Q: How does a small protein grip a surface where positively charged arginines sit beside prolines, aromatic rings and exposed backbone? That is the problem posed by this site on a predicted Zn-ribbon-containing RNA-binding protein with a function in translation, from Methanopyrus.

The target is: MTEAGRIERADYAVCSACGGPIAPGERAVSHPCPKCGEVVITRCQKCRRLGNRYQCPNCGFIGP

The starting minibinder, of 93 residues, is: QGLFGYGISEEELERAAEVIEKYVDKEEARELIEQLANAKDYREAKEFFIEVAEKAGNKRAKEILEGLLSDDDEYPSDLALAIITLVIFLRQQ

A: It has to satisfy charged and polar groups while covering nonpolar ones. Every structure and binding effect here comes from a model that predicts the complex and rates its interface, so none is measured. Each mutant carries substitutions in the binder and is compared with the baseline, the best design so far.

Q: What do D71T, I84Y and F89V do?

A: Predicted binding is improved, and this becomes the baseline. Loop residue 71 gives up its salt bridge to target Arg48, while binder Asp73 moves against that arginine. In helix 5, Tyr84 and Val89 turn glancing contacts with target Pro64 and Pro34 into closer ones. These gains may outweigh binder Tyr23 losing target Ile62, though no substitution can take sole credit.

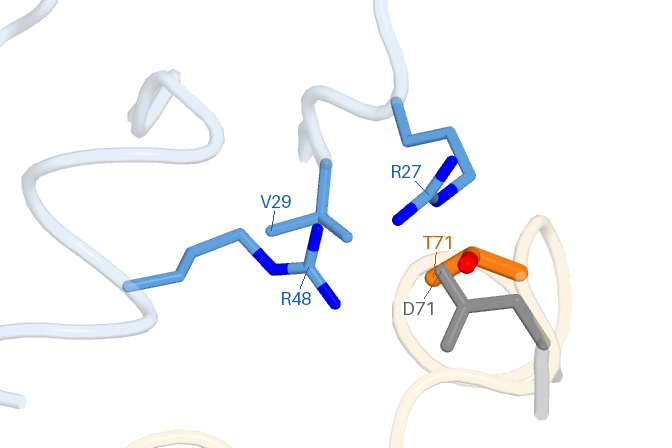
D71T beside target Arg27, Val29 and Arg48, with the old side chain gray, the new one orange and target residues blue. Dashes in these pictures mark polar contacts in a single prediction; only those that persist from model to model count as bonds in the text.

Q: What about S70L, Y75N and V89L?

A: The mutant ranks far lower, and the model cannot place it reliably. In the baseline, loop residue Tyr75 hydrogen-bonds to target Gln45 and lies against Arg48 and Arg49. Asparagine is probably too short to do both, but the other substitutions may contribute.

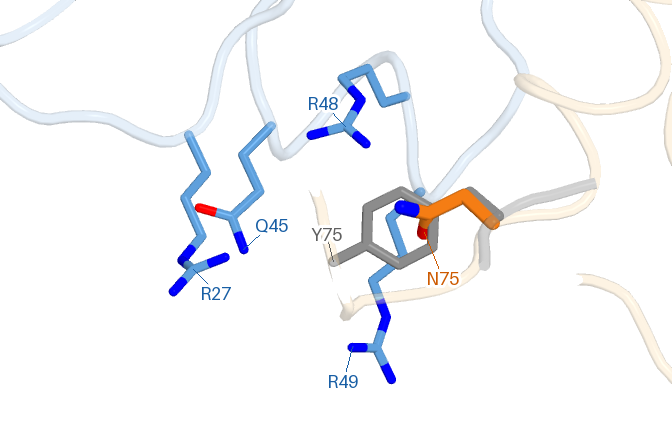
Y75N with target Arg27, Gln45, Arg48 and Arg49.

Q: And I64L, Y75W and Y84N?

A: They are strongly disfavored by the calculation, with no dependable binding geometry. Baseline Ile64, in helix 4, covers target His31, Pro32 and Pro34, while Tyr84 covers target Pro64. Altering both along with Tyr75 puts several patches at risk, so the cause is unresolved.

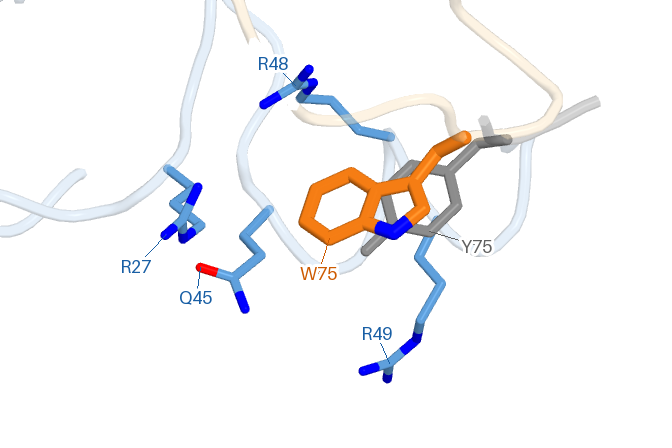
Y75W with target Arg27, Gln45, Arg48 and Arg49.

Q: How does Y75F fare alone?

A: Predicted binding is reduced. The ring still rests against target Gln45, Arg48 and Arg49, but the hydrogen bond to Gln45 disappears. Since phenylalanine lacks only the hydroxyl, that bond appears to matter.

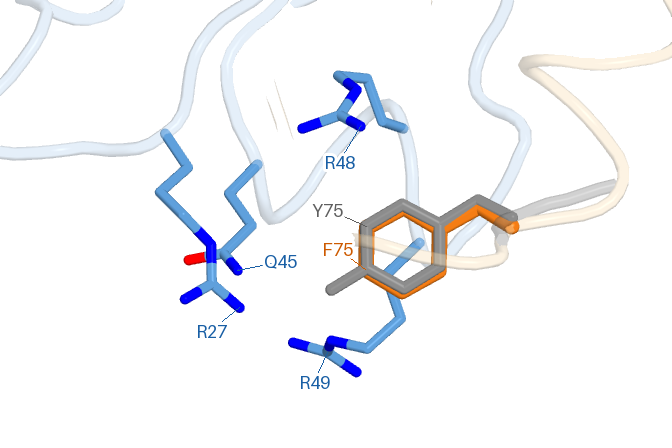
Y75F with target Arg27, Gln45, Arg48 and Arg49.

Q: What happens with R60S and S77I?

A: The pair is inferior by the score. From helix 4, Arg60 hydrogen-bonds to the backbone of target Pro34, Lys35 and Cys36, whereas the short serine makes no lasting contact. In helix 5, Ile77 meets target Arg48, Gly51 and Pro64 but forfeits Ser77's hydrogen bonds to target Arg43 and the Arg48 backbone. Added nonpolar contact seems not to repay the polar losses.

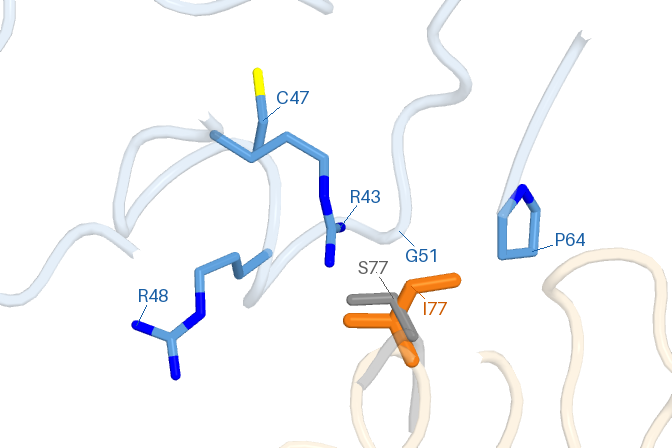
S77I among target Arg43, Arg48, Gly51 and Pro64.

Q: What about D73E, D78E and V89M?

A: This mutant ranks far lower, and its placement is uncertain. Baseline Asp73 forms salt bridges with target Arg27 and Arg48, and Asp78 with target Arg43 and Arg48. Glutamate keeps the charge but adds length, which may spoil the fit. Methionine near target Pro34 could also be responsible.

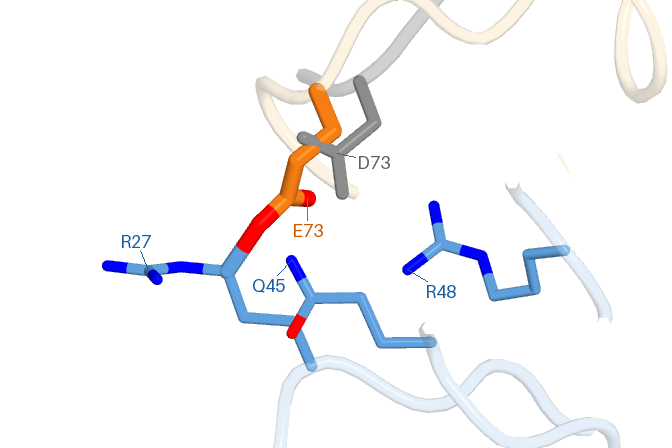
D73E with target Arg27, Gln45 and Arg48.

Q: And F4Y with Y84I?

A: The calculation disfavors them. Binder position 4 has no consistent target contact either way. Ile84 leans on target Phe61 where tyrosine covers Pro64, suggesting that an aromatic ring against proline is the more useful arrangement.

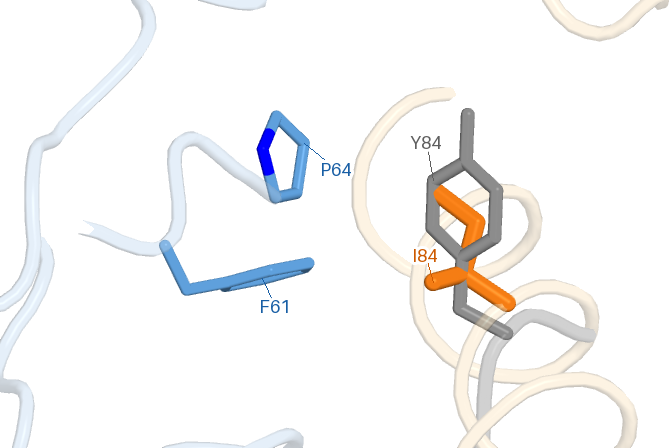
Y84I with target Phe61 and Pro64.

Q: What comes of E63D, Y75F and D78N?

A: Predicted binding is greatly reduced. Binder residue 63 still meets target Pro32, but Phe75 loses the bond to target Gln45, and neutral Asn78 loses the salt bridges to target Arg43 and Arg48. Binder Asp73 also releases target Arg27. The drop exceeds that of Y75F alone, which points toward the missing charge without isolating it.

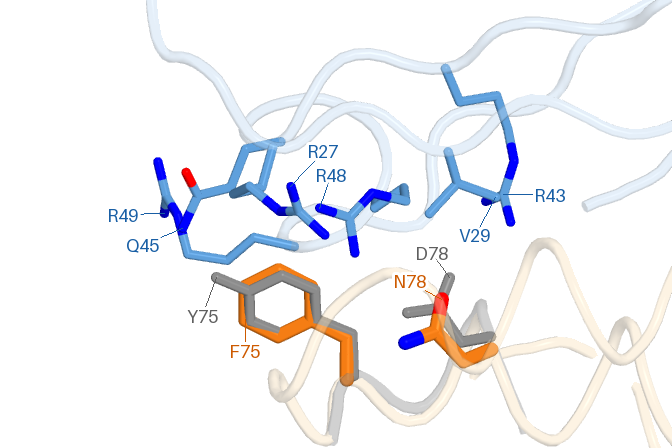
Y75F and D78N with target Arg43, Gln45, Arg48 and Arg49.

Q: How about G67S and T71D?

A: The mutant ranks lower. Ser67 in helix 4 only grazes the target strand from Val29 to His31. Asp71 recovers its salt bridge to target Arg48, but binder Asp73 loses its own. The neighboring carboxylates may compete for one arginine.

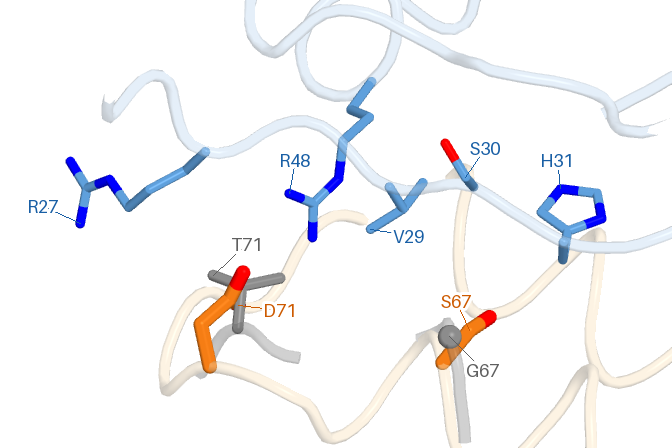
T71D and G67S with target Arg27, Val29, Ser30, His31 and Arg48.

Q: What do R60I and D78T do?

A: They are far inferior by the score, and no trustworthy complex emerges. Isoleucine cannot supply Arg60's side-chain hydrogen bonds to the target backbone, and threonine lacks Asp78's charge for the target arginines. Either loss, or both, could explain it.

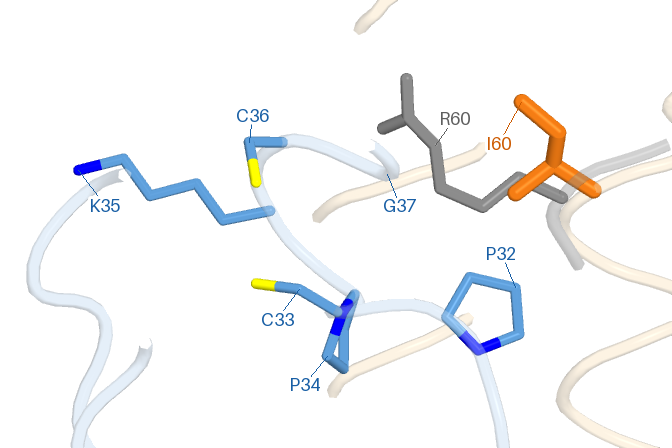
R60I beside the target stretch from Pro32 to Gly37.

Q: And L68I?

A: Predicted binding is greatly improved, making this the baseline. Leu68 in helix 4 has no persistent target contact in the preceding baseline, whereas isoleucine settles against target His31. Binder Ile64 and Leu81 leave that histidine, Leu81 gains target Phe61, and binder Thr85 gains target Pro34. The two side chains are isomers, so branching nearer the backbone probably fits this spot better.

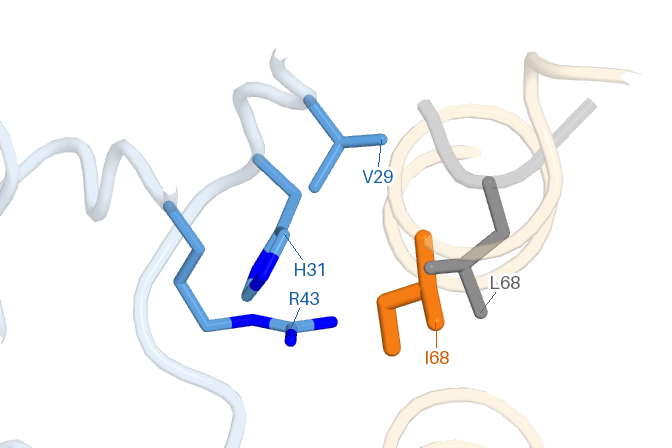
L68I with target Val29, His31 and Arg43.

Q: What about L81N and Q92N?

A: The mutant ranks higher, and both substitutions are carried forward. In helix 5, Asn81 gives up leucine's contact with target Phe61, keeps Pro64 and adds a hydrogen bond to His31, which binder Ile64 also touches again. Residue 92 merely loses a faint contact with target Lys35. A polar partner for the histidine is the likelier explanation, though the substitutions are not separated.

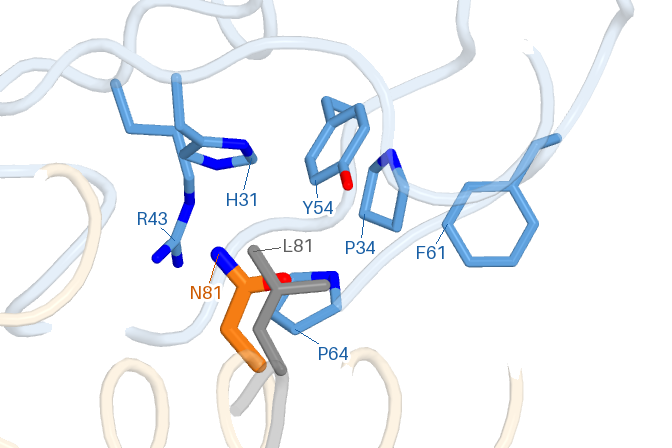
L81N with target His31, Pro34, Phe61 and Pro64.

Q: How does F48Y fare?

A: Predicted binding is essentially unchanged, so the baseline stays. Neither ring at this helix 3 position keeps any contact with the target, which fits a hydroxyl with little effect.

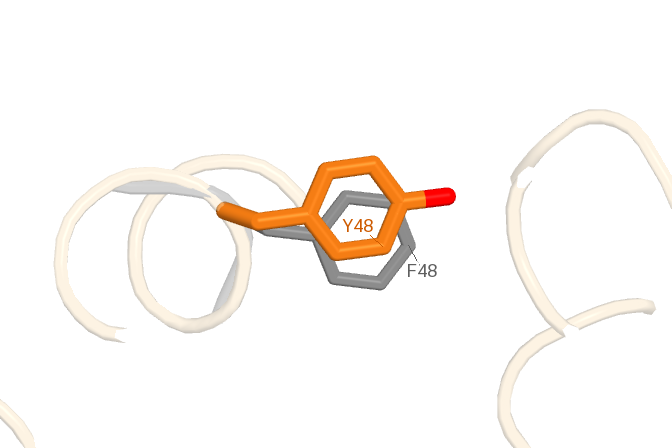
F48Y, with no target residue near enough to draw.

Q: And L69F with I88A?

A: They are disfavored by the calculation. Binder position 69 stays off the interface. Ala88 still meets target Pro34 and Phe61 but offers less nonpolar surface, and binder Arg60 loses its bond to the target Pro34 backbone. Thinner coverage may be the cause, or the bulkier Phe69 may disturb the binder.

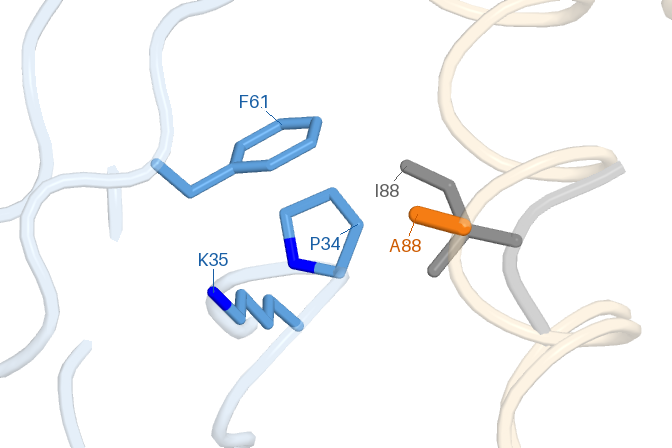
I88A with target Pro34, Lys35 and Phe61.

Q: What happens with Y6G, G67Q and D73E?

A: The combination is inferior by the score. Loop residue Tyr6 lies against target Gly51 and Pro64 and hydrogen-bonds to Arg53, all of which glycine loses. Gln67 gains target His31, while Glu73 keeps both salt bridges but sits less closely against target Arg48. Removing the tyrosine is a plausible cause, although binder Arg60 also loses its bond to target Lys35.

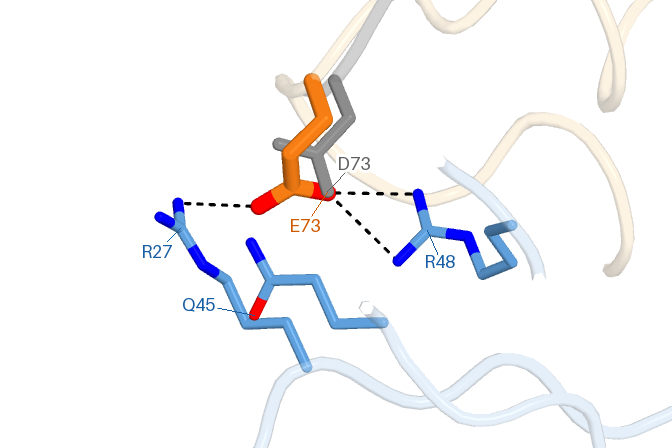
D73E beside target Arg27, Gln45 and Arg48.

Q: What about V87A?

A: It ranks far lower. Neither residue at this helix 5 position steadily touches the target, and the small reshuffle around target Pro34 does not explain the drop. Valine may support the binder's own fold.

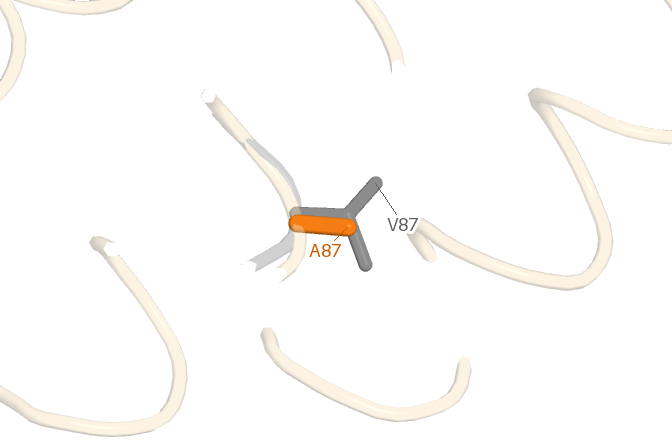
V87A, with no target residue near enough to draw.

Q: And A80K?

A: Predicted binding is reduced. Both side chains only brush target Pro64 from helix 5, so the contacts give no clear reason. An extra positive charge may be unwelcome near an arginine-rich surface.

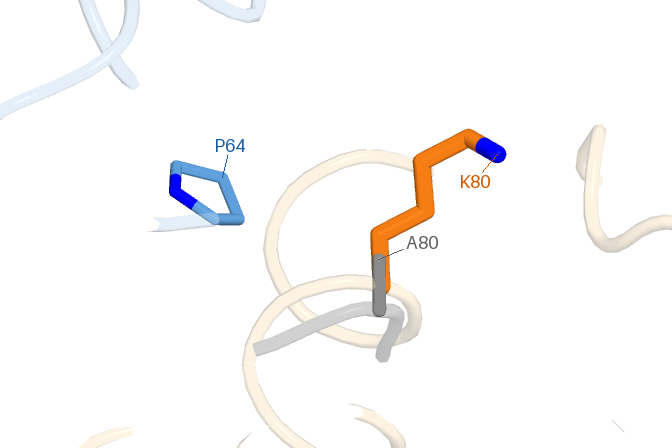
A80K with target Pro64.

Q: What do R60V, S77M and D78P do?

A: The calculation strongly disfavors them, and the binder shifts on the target. Val60 loses the bonds to the target backbone, Met77 trades its hydrogen bonds for contact with target His31, and Pro78 loses the salt bridges to target Arg43 and Arg48. Binder Asp73 also leaves target Arg27. Together, these polar contacts probably set the binder's orientation.

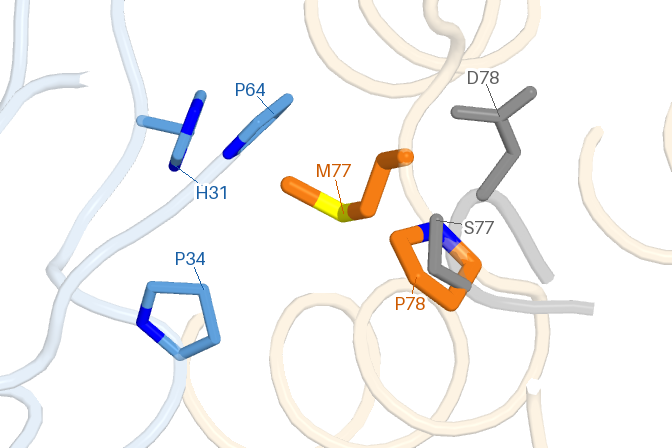
S77M and D78P with target His31, Pro34 and Pro64, the old binder overlaid on the new pose.

Q: Which design is best overall?

A: The one carrying D71T, I84Y, F89V, L68I, L81N and Q92N. It is far superior to the start by the score, and its interface is predicted with confidence.

Its sequence is: QGLFGYGISEEELERAAEVIEKYVDKEEARELIEQLANAKDYREAKEFFIEVAEKAGNKRAKEILEGILSTDDEYPSDLANAIYTLVIVLRNQ

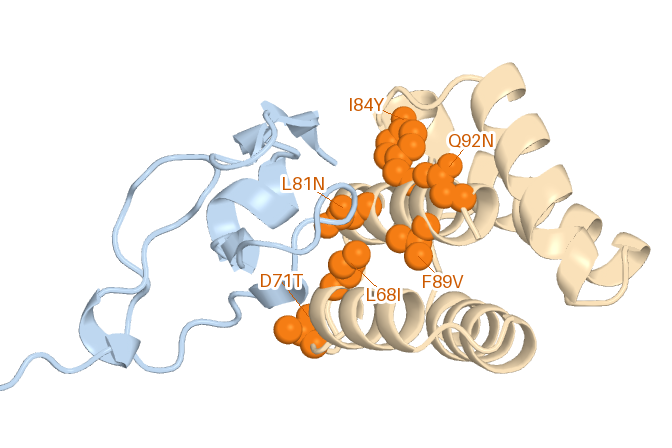
The final complex, with the target pale blue, the binder pale orange and side chains that differ from the start as orange spheres.

Q: So what does this target want from a binder?

A: The predictions favor aspartates at binder positions 73 and 78, facing target Arg27, Arg43 and Arg48. Around them, they favor hydrogen-bonding side chains: Tyr75 for target Gln45, Ser77 for target Arg43 and the Arg48 backbone, and neutral Thr71 for target Arg48. Elsewhere, binder Arg60 reaches the target backbone at Pro34 and Lys35, and Asn81 pairs with target His31.

For nonpolar coverage, they favor binder Ile68 and Ile64 against target His31, Tyr6 and Tyr84 against target Pro64, and Ile88 against target Pro34 and Phe61. Single substitutions directly support Ile68, Tyr75 and the noncontacting Val87, while the other preferences are inferred from combined changes. The predictions argue against neutralizing Asp78, crowding another acid beside Asp73, exchanging hydrogen-bonding groups for nonpolar ones, placing lysine at position 80, or shrinking Val87.